# Minibinder mutations against a RelE/ParE family toxin

The target was a type II toxin-antitoxin system RelE/ParE family toxin from a Chloroflexia bacterium.

Target sequence: MSARRIAVELSGAALRDVDGILLHTRRTWGKGQQTVYRAVIYQMLEMLSQHPLAGGPRDDLFPGCRGMQIEQHVIYYYQPNDTTIVVRRILHSRQDASAAVQDPGR

Starting minibinder: MTEEHKEFRRNMKKALRLVDEIEKNKGDPEKQKKLIKKLRSIRFKNPGTQGEVDNLAREYAEELKKAQ

Predicted complex (target, then binder):
Amino acid sequence: MSARRIAVELSGAALRDVDGILLHTRRTWGKGQQTVYRAVIYQMLEMLSQHPLAGGPRDDLFPGCRGMQIEQHVIYYYQPNDTTIVVRRILHSRQDASAAVQDPGR
Amino acid sequence: MTEEHKEFRRNMKKALRLVDEIEKNKGDPEKQKKLIKKLRSIRFKNPGTQGEVDNLAREYAEELKKAQ
Repeated sequence: MSARRIAVELSGAALRDVDGILLHTRRTWGKGQQTVYRAVIYQMLEMLSQHPLAGGPRDDLFPGCRGMQIEQHVIYYYQPNDTTIVVRRILHSRQDASAAVQDPGR
Repeated sequence: MTEEHKEFRRNMKKALRLVDEIEKNKGDPEKQKKLIKKLRSIRFKNPGTQGEVDNLAREYAEELKKAQ
């Protein structure tokens, strides 16, 4: 009971974001960089299940939104309830999140 | 922010840098051996992460042997 983990669910758009990031990484820097960066992304998602408040508030994007930076990307997420985190998008740090976060995709 | 989070970030940055150096030094087998050894020496607390990085280092070592 005391060590209960929060479920982390990726939206359809966030799943596509991960695929695109990893494909771009492989094409640009090769399989080695892709392998390490995949591990970075998934361990940061695991971190969220243990520390849902680790990201900073981004209520400017939408109420309850939080952002957690990982290397060159930001995980934008929220909690619809006490037991679930939904990752809305994972975007490059230089991207303008305003429009992209409002369109979660399925 | 926890010390475990900070340690993970340091180790992951080190791993990313080492992979870049391995790729840039494909023509220098002795340097590649040293870089692969350094990559293999990084300790990650997450067993899945450790396994993936260990597999990567093993793959680089196998590629190096084939190139020699």

All structures and binding effects described here were computed, not measured.

## 1. R9N+E52V+L56F

In the starting binder, Arg9 hydrogen-bonded to the backbone of target Gln69, Glu52 formed a salt bridge with target Arg38, and Leu56 lay against target Gly32 and Thr35. Predicted affinity was far lower for the variant. It could not be placed reliably on the target, and no single mutation could be blamed.

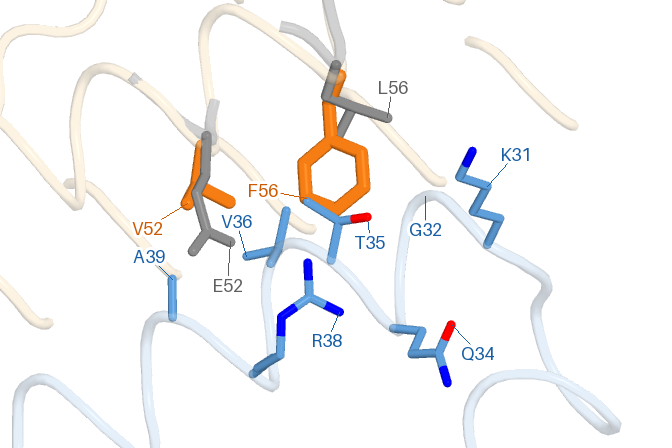
L56F and E52V overlaid on the earlier pose near target Gly32, Thr35 and Arg38, with old side chains gray, new ones orange and target residues blue. Dashes in these pictures mark polar contacts in a single prediction; the text goes by what most predictions agree on, which may be fewer bonds.

## 2. K13H+A15L+E52R

Binder Lys13 contacted target Glu71, Ala15 grazed target Val36, and Glu52 paired with target Arg38. The three mutations gave much lower predicted affinity. The binding mode was uncertain; repulsion between Arg52 and target Arg38 was one possible contributor.

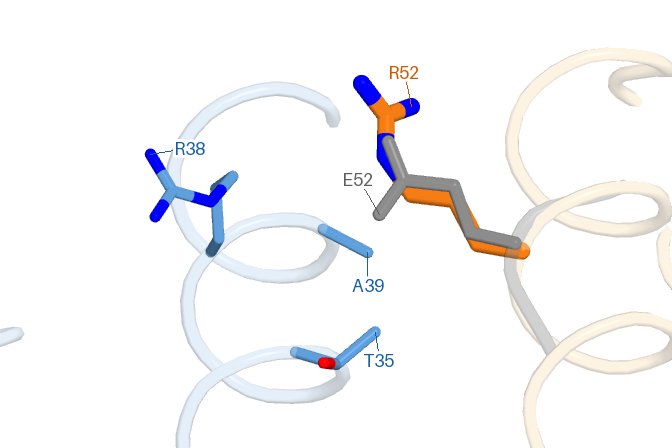
E52R with target Thr35, Arg38 and Ala39.

## 3. L16K

Binder Leu16 touched target Val36 and Glu71, and its backbone hydrogen-bonded to target Gln33. With lysine, predicted affinity was higher, and the variant became the parent sequence. Lys16 kept the Gln33 and Val36 contacts and added a salt bridge to Glu71. Lysine probably suited this spot because its hydrocarbon stem could cover the valine while its charged tip reached the glutamate.

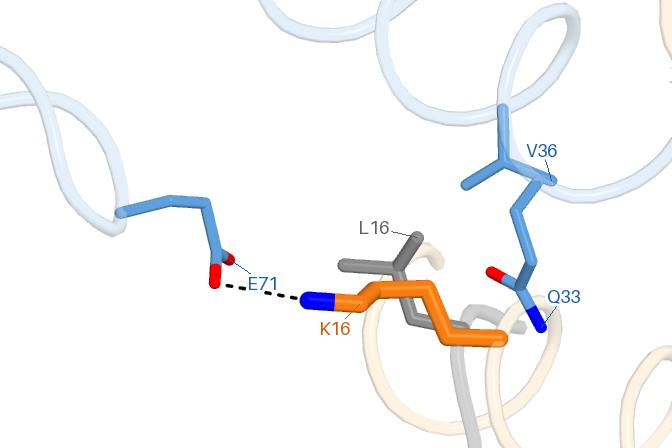
L16K with target Gln33, Val36 and Glu71.

## 4. L56R

Leu56, in the binder's third helix, rested on target Gly32 and Thr35. Arginine here left predicted affinity far lower. No dependable placement emerged. A long cationic side chain may have fitted poorly against this stretch of target helix, close to Lys31.

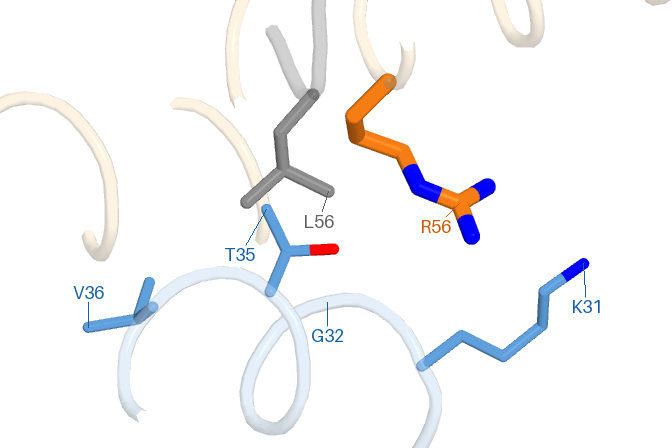
L56R with target Lys31, Gly32, Thr35 and Val36.

## 5. R9E

In the current parent sequence, binder Arg9 had no persistent target contact. Reversing its charge left predicted affinity about the same, and the mutation was not kept. Glu9 also made no lasting contact, suggesting that charge mattered little here.

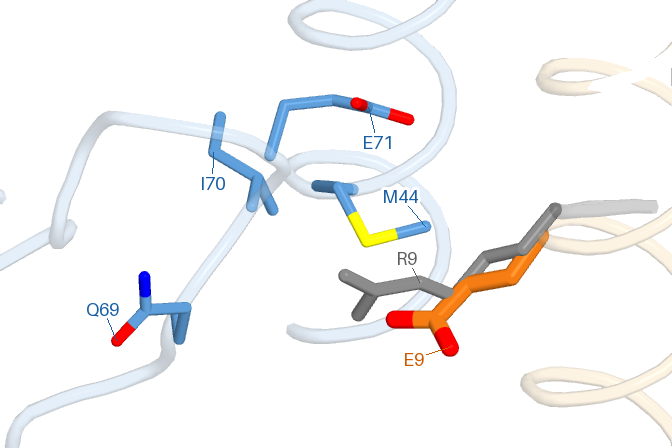
R9E with target Met44, Gln69, Ile70 and Glu71.

## 6. H5M

His5, in the binder's first helix, lay against target Met47. Predicted affinity was higher with methionine, which was carried forward. Met5 touched both Met47 and Ala54 of the target, while binder Phe8 gained contacts with target Met44 and Met47, and binder Glu4 with Met47. A flexible, nonpolar side chain likely matched this methionine-rich patch better than a polar ring.

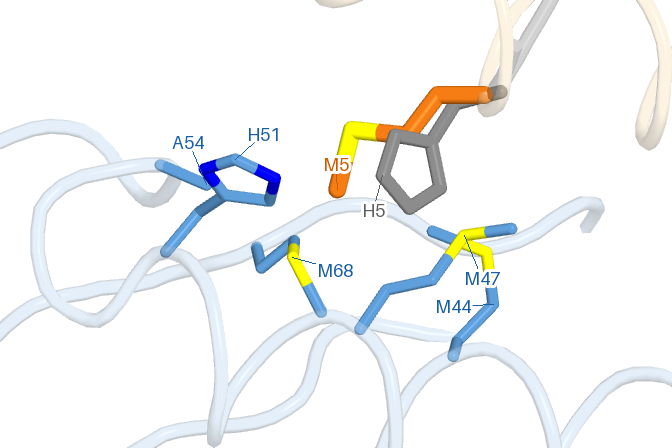
H5M with target Met44, Met47, Ala54 and Met68.

## 7. L56M

Binder Leu56 still contacted target Gly32 and Thr35. The methionine variant had much lower predicted affinity. Met56 kept both contacts and reached target Val36, which binder Lys16 no longer touched. That exchange hardly explained so large a loss, although the arginine and methionine results together suggested a preference for leucine's shorter, branched shape.

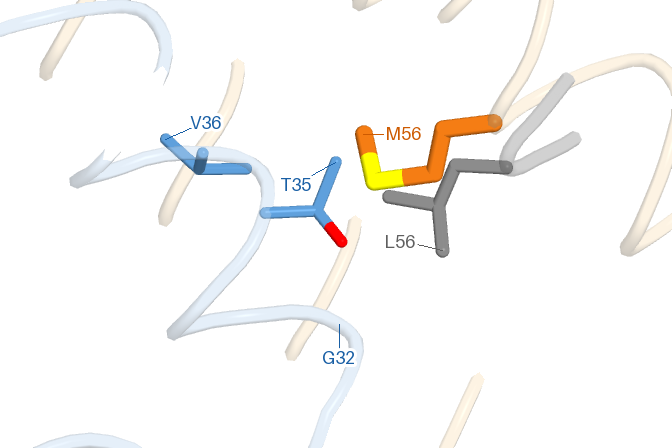
L56M with target Gly32, Thr35 and Val36.

## 8. R9K

In the parent sequence carrying H5M, binder Arg9 again hydrogen-bonded to the backbone of target Gln69. Lysine made no appreciable difference to predicted affinity and was not adopted. It preserved that bond and, along with binder Met5, gained contact with target Met44. As with R9E, the position appeared tolerant.

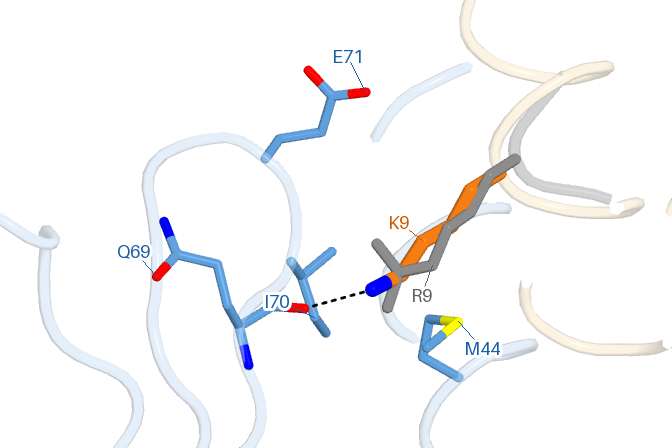
R9K with target Met44, Gln69, Ile70 and Glu71.

## 9. M12L

Binder Met12 spanned target Val36, Ala39 and Val40. Predicted affinity was lower with leucine. Leu12 retained only Val40 of these and picked up target Glu71, while binder Lys16 lost Val36. Reduced coverage of this nonpolar patch probably outweighed gains elsewhere, including a salt bridge between binder Glu52 and target Arg38.

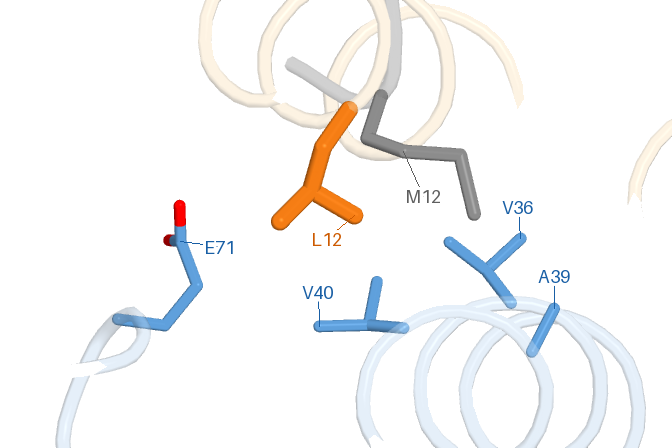
M12L with target Val36, Ala39, Val40 and Glu71.

## 10. E4R+E52N+Y60R

Binder Glu4 contacted target Met47. Glu52 only brushed target Thr35, Arg38 and Ala39, and Tyr60 grazed target Gly32. This combination had far lower predicted affinity. The binder adopted a different orientation: Arg4 paired with target Glu71, Asn52 hydrogen-bonded to the backbones of target Ala54 and Gln69, and Arg60 bonded to target His51. These polar contacts apparently failed to compensate for the original arrangement.

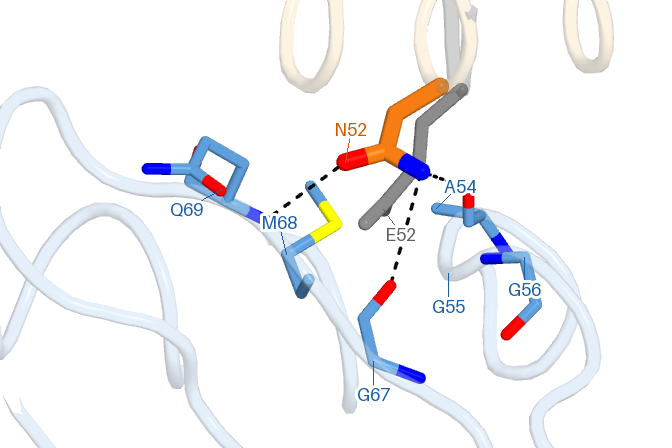
E52N near target Ala54, Met68 and Gln69, with the old binder overlaid on the new pose.

## 11. R40Q+G48D+V53L

None of binder Arg40, Gly48 and Val53 made a consistent target contact. Together, the mutations yielded higher predicted affinity, and all three entered the parent sequence. Only Leu53 reached the target, lightly touching Val36 and Ala39. The contacts did not account for the gain; firmer helices were a possibility, but the individual contributions were unresolved.

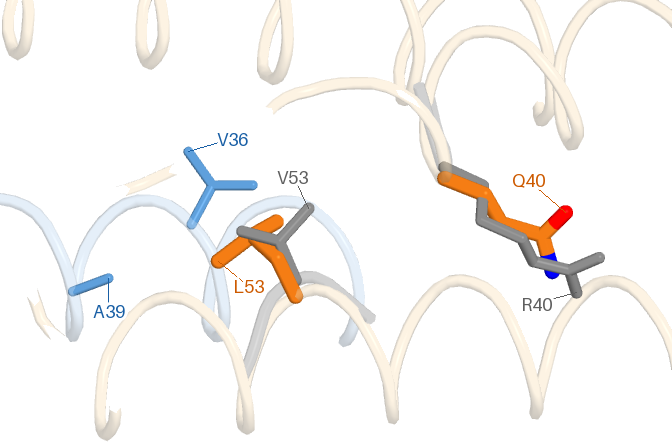
V53L and R40Q, shown with target Val36 and Ala39.

## 12. T49A

Binder Thr49 hydrogen-bonded to target Gln43. For the alanine variant, predicted affinity was higher, and it became the parent sequence. Ala49 sat against target Ala39 and Gln43. Elsewhere, binder Glu4 gained a hydrogen bond to target His51, Met5 reached target Met68, and Met12 shifted from target Val36 and Ala39 toward Glu71. The small, helix-favoring residue may have let the binder settle more closely, offsetting the hydrogen bonds to Gln43 lost by this position and by binder Asn46.

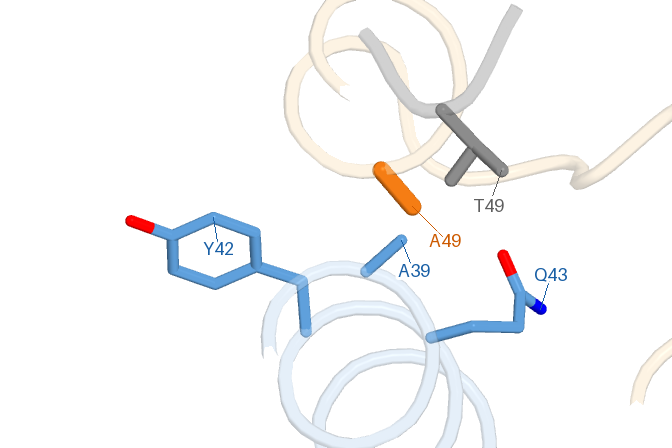
T49A with target Ala39, Tyr42 and Gln43.

## 13. M1H

The binder's terminal Met1 touched target His51. Predicted affinity was essentially unchanged by histidine, so methionine stayed. His1 made the same contact, consistent with an undemanding position at the edge of the interface.

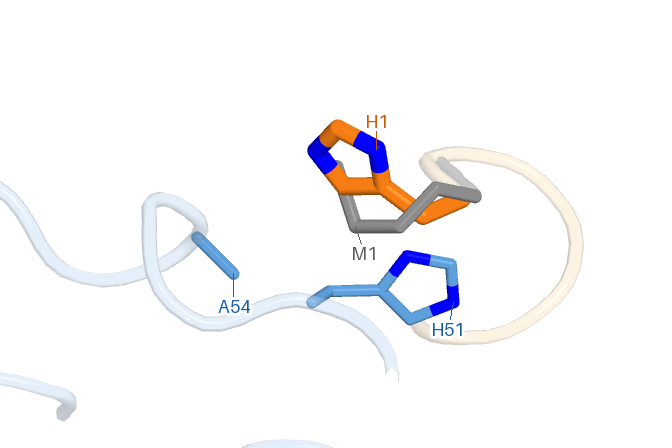
M1H with target His51 and Ala54.

## 14. E4D

Binder Glu4 lay on target Met47 and hydrogen-bonded to target His51. The aspartate variant had similar predicted affinity and was not retained. The shorter side chain only skimmed target Met47, Gln50 and His51, and binder Phe8 traded target Met47 for Ile70. The His51 bond therefore seemed dispensable.

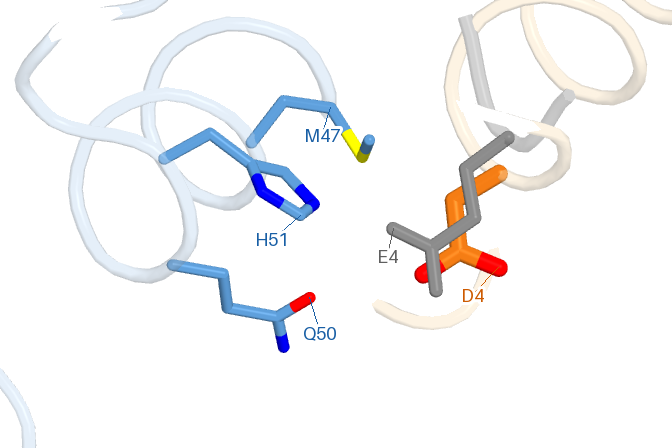
E4D with target Met47, Gln50 and His51.

## 15. D20G

Binder Asp20 made only marginal contact with target Gln33. Removing its side chain had little effect on predicted affinity, and the parent sequence stood. Gly20 remained just within reach of Gln33, suggesting that the carboxylate had contributed little.

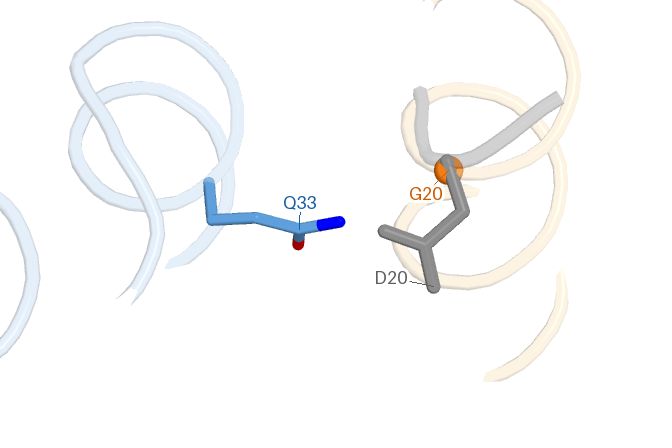
D20G with target Gln33.

## 16. E52K

Binder Glu52 rested against target Arg38 and Tyr42 and formed a salt bridge with the arginine. Lysine resulted in lower predicted affinity. Lys52 still touched Arg38, but the salt bridge and Tyr42 contact disappeared, and binder Ala49 lost target Gln43. Replacing an attractive charge pair with a repulsive one was the likely cause.

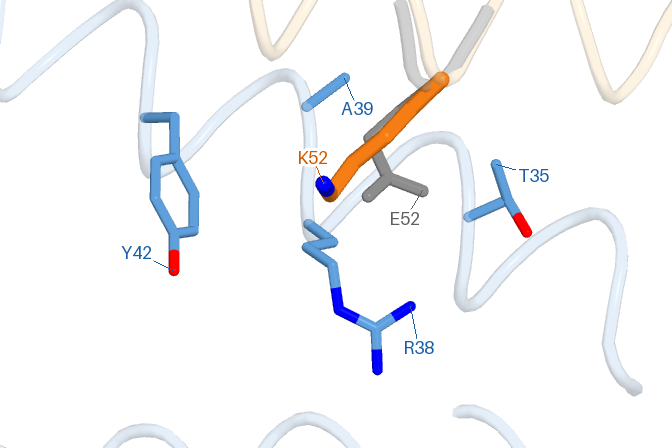
E52K with target Thr35, Arg38, Ala39 and Tyr42.

## Final design and target preferences

The best design was variant 12, carrying H5M+L16K+R40Q+G48D+T49A+V53L. Its predicted affinity was far higher than that of the starting binder, and its interface was modelled with confidence.

Final sequence: MTEEMKEFRRNMKKAKRLVDEIEKNKGDPEKQKKLIKKLQSIRFKNPDAQGELDNLAREYAEELKKAQ

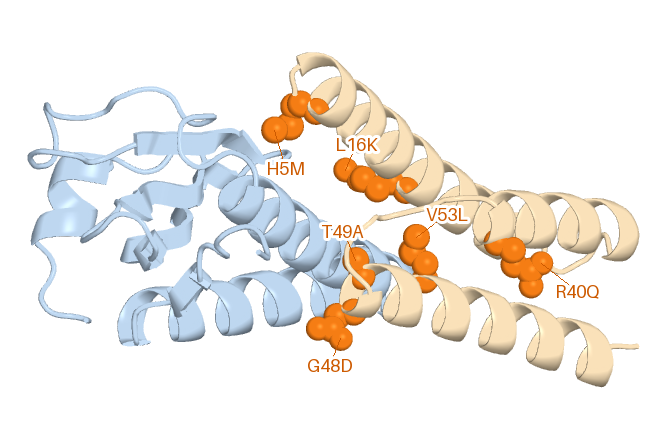
The final complex, with the target pale blue, the binder pale orange and side chains that differ from the start as orange spheres.

The predictions favored a nonpolar face on the binder's first helix: Met5, Phe8 and Met12 covered target Val40, Met44, Met47 and Met68. Methionine was preferred to histidine at position 5 and to leucine at 12. Nearby, binder Lys16 supplied a positive charge for target Glu71.

On the binder's third helix, they favored a small residue at 49 against target Ala39 and Gln43, an acidic residue at 52 opposite target Arg38, and leucine at 56 over target Gly32 and Thr35. The preceding binder loop, through Phe44, Lys45 and Asn46, also engaged target Gln43, but was not mutated. R40Q+G48D+V53L was supported only as a group.

Binder positions 1, 4, 9 and 20 tolerated the single mutations tested. The predictions argued most strongly against arginine or methionine at 56, and also against giving up Glu52: every variant that replaced it had lower predicted affinity, although only E52K isolated that position.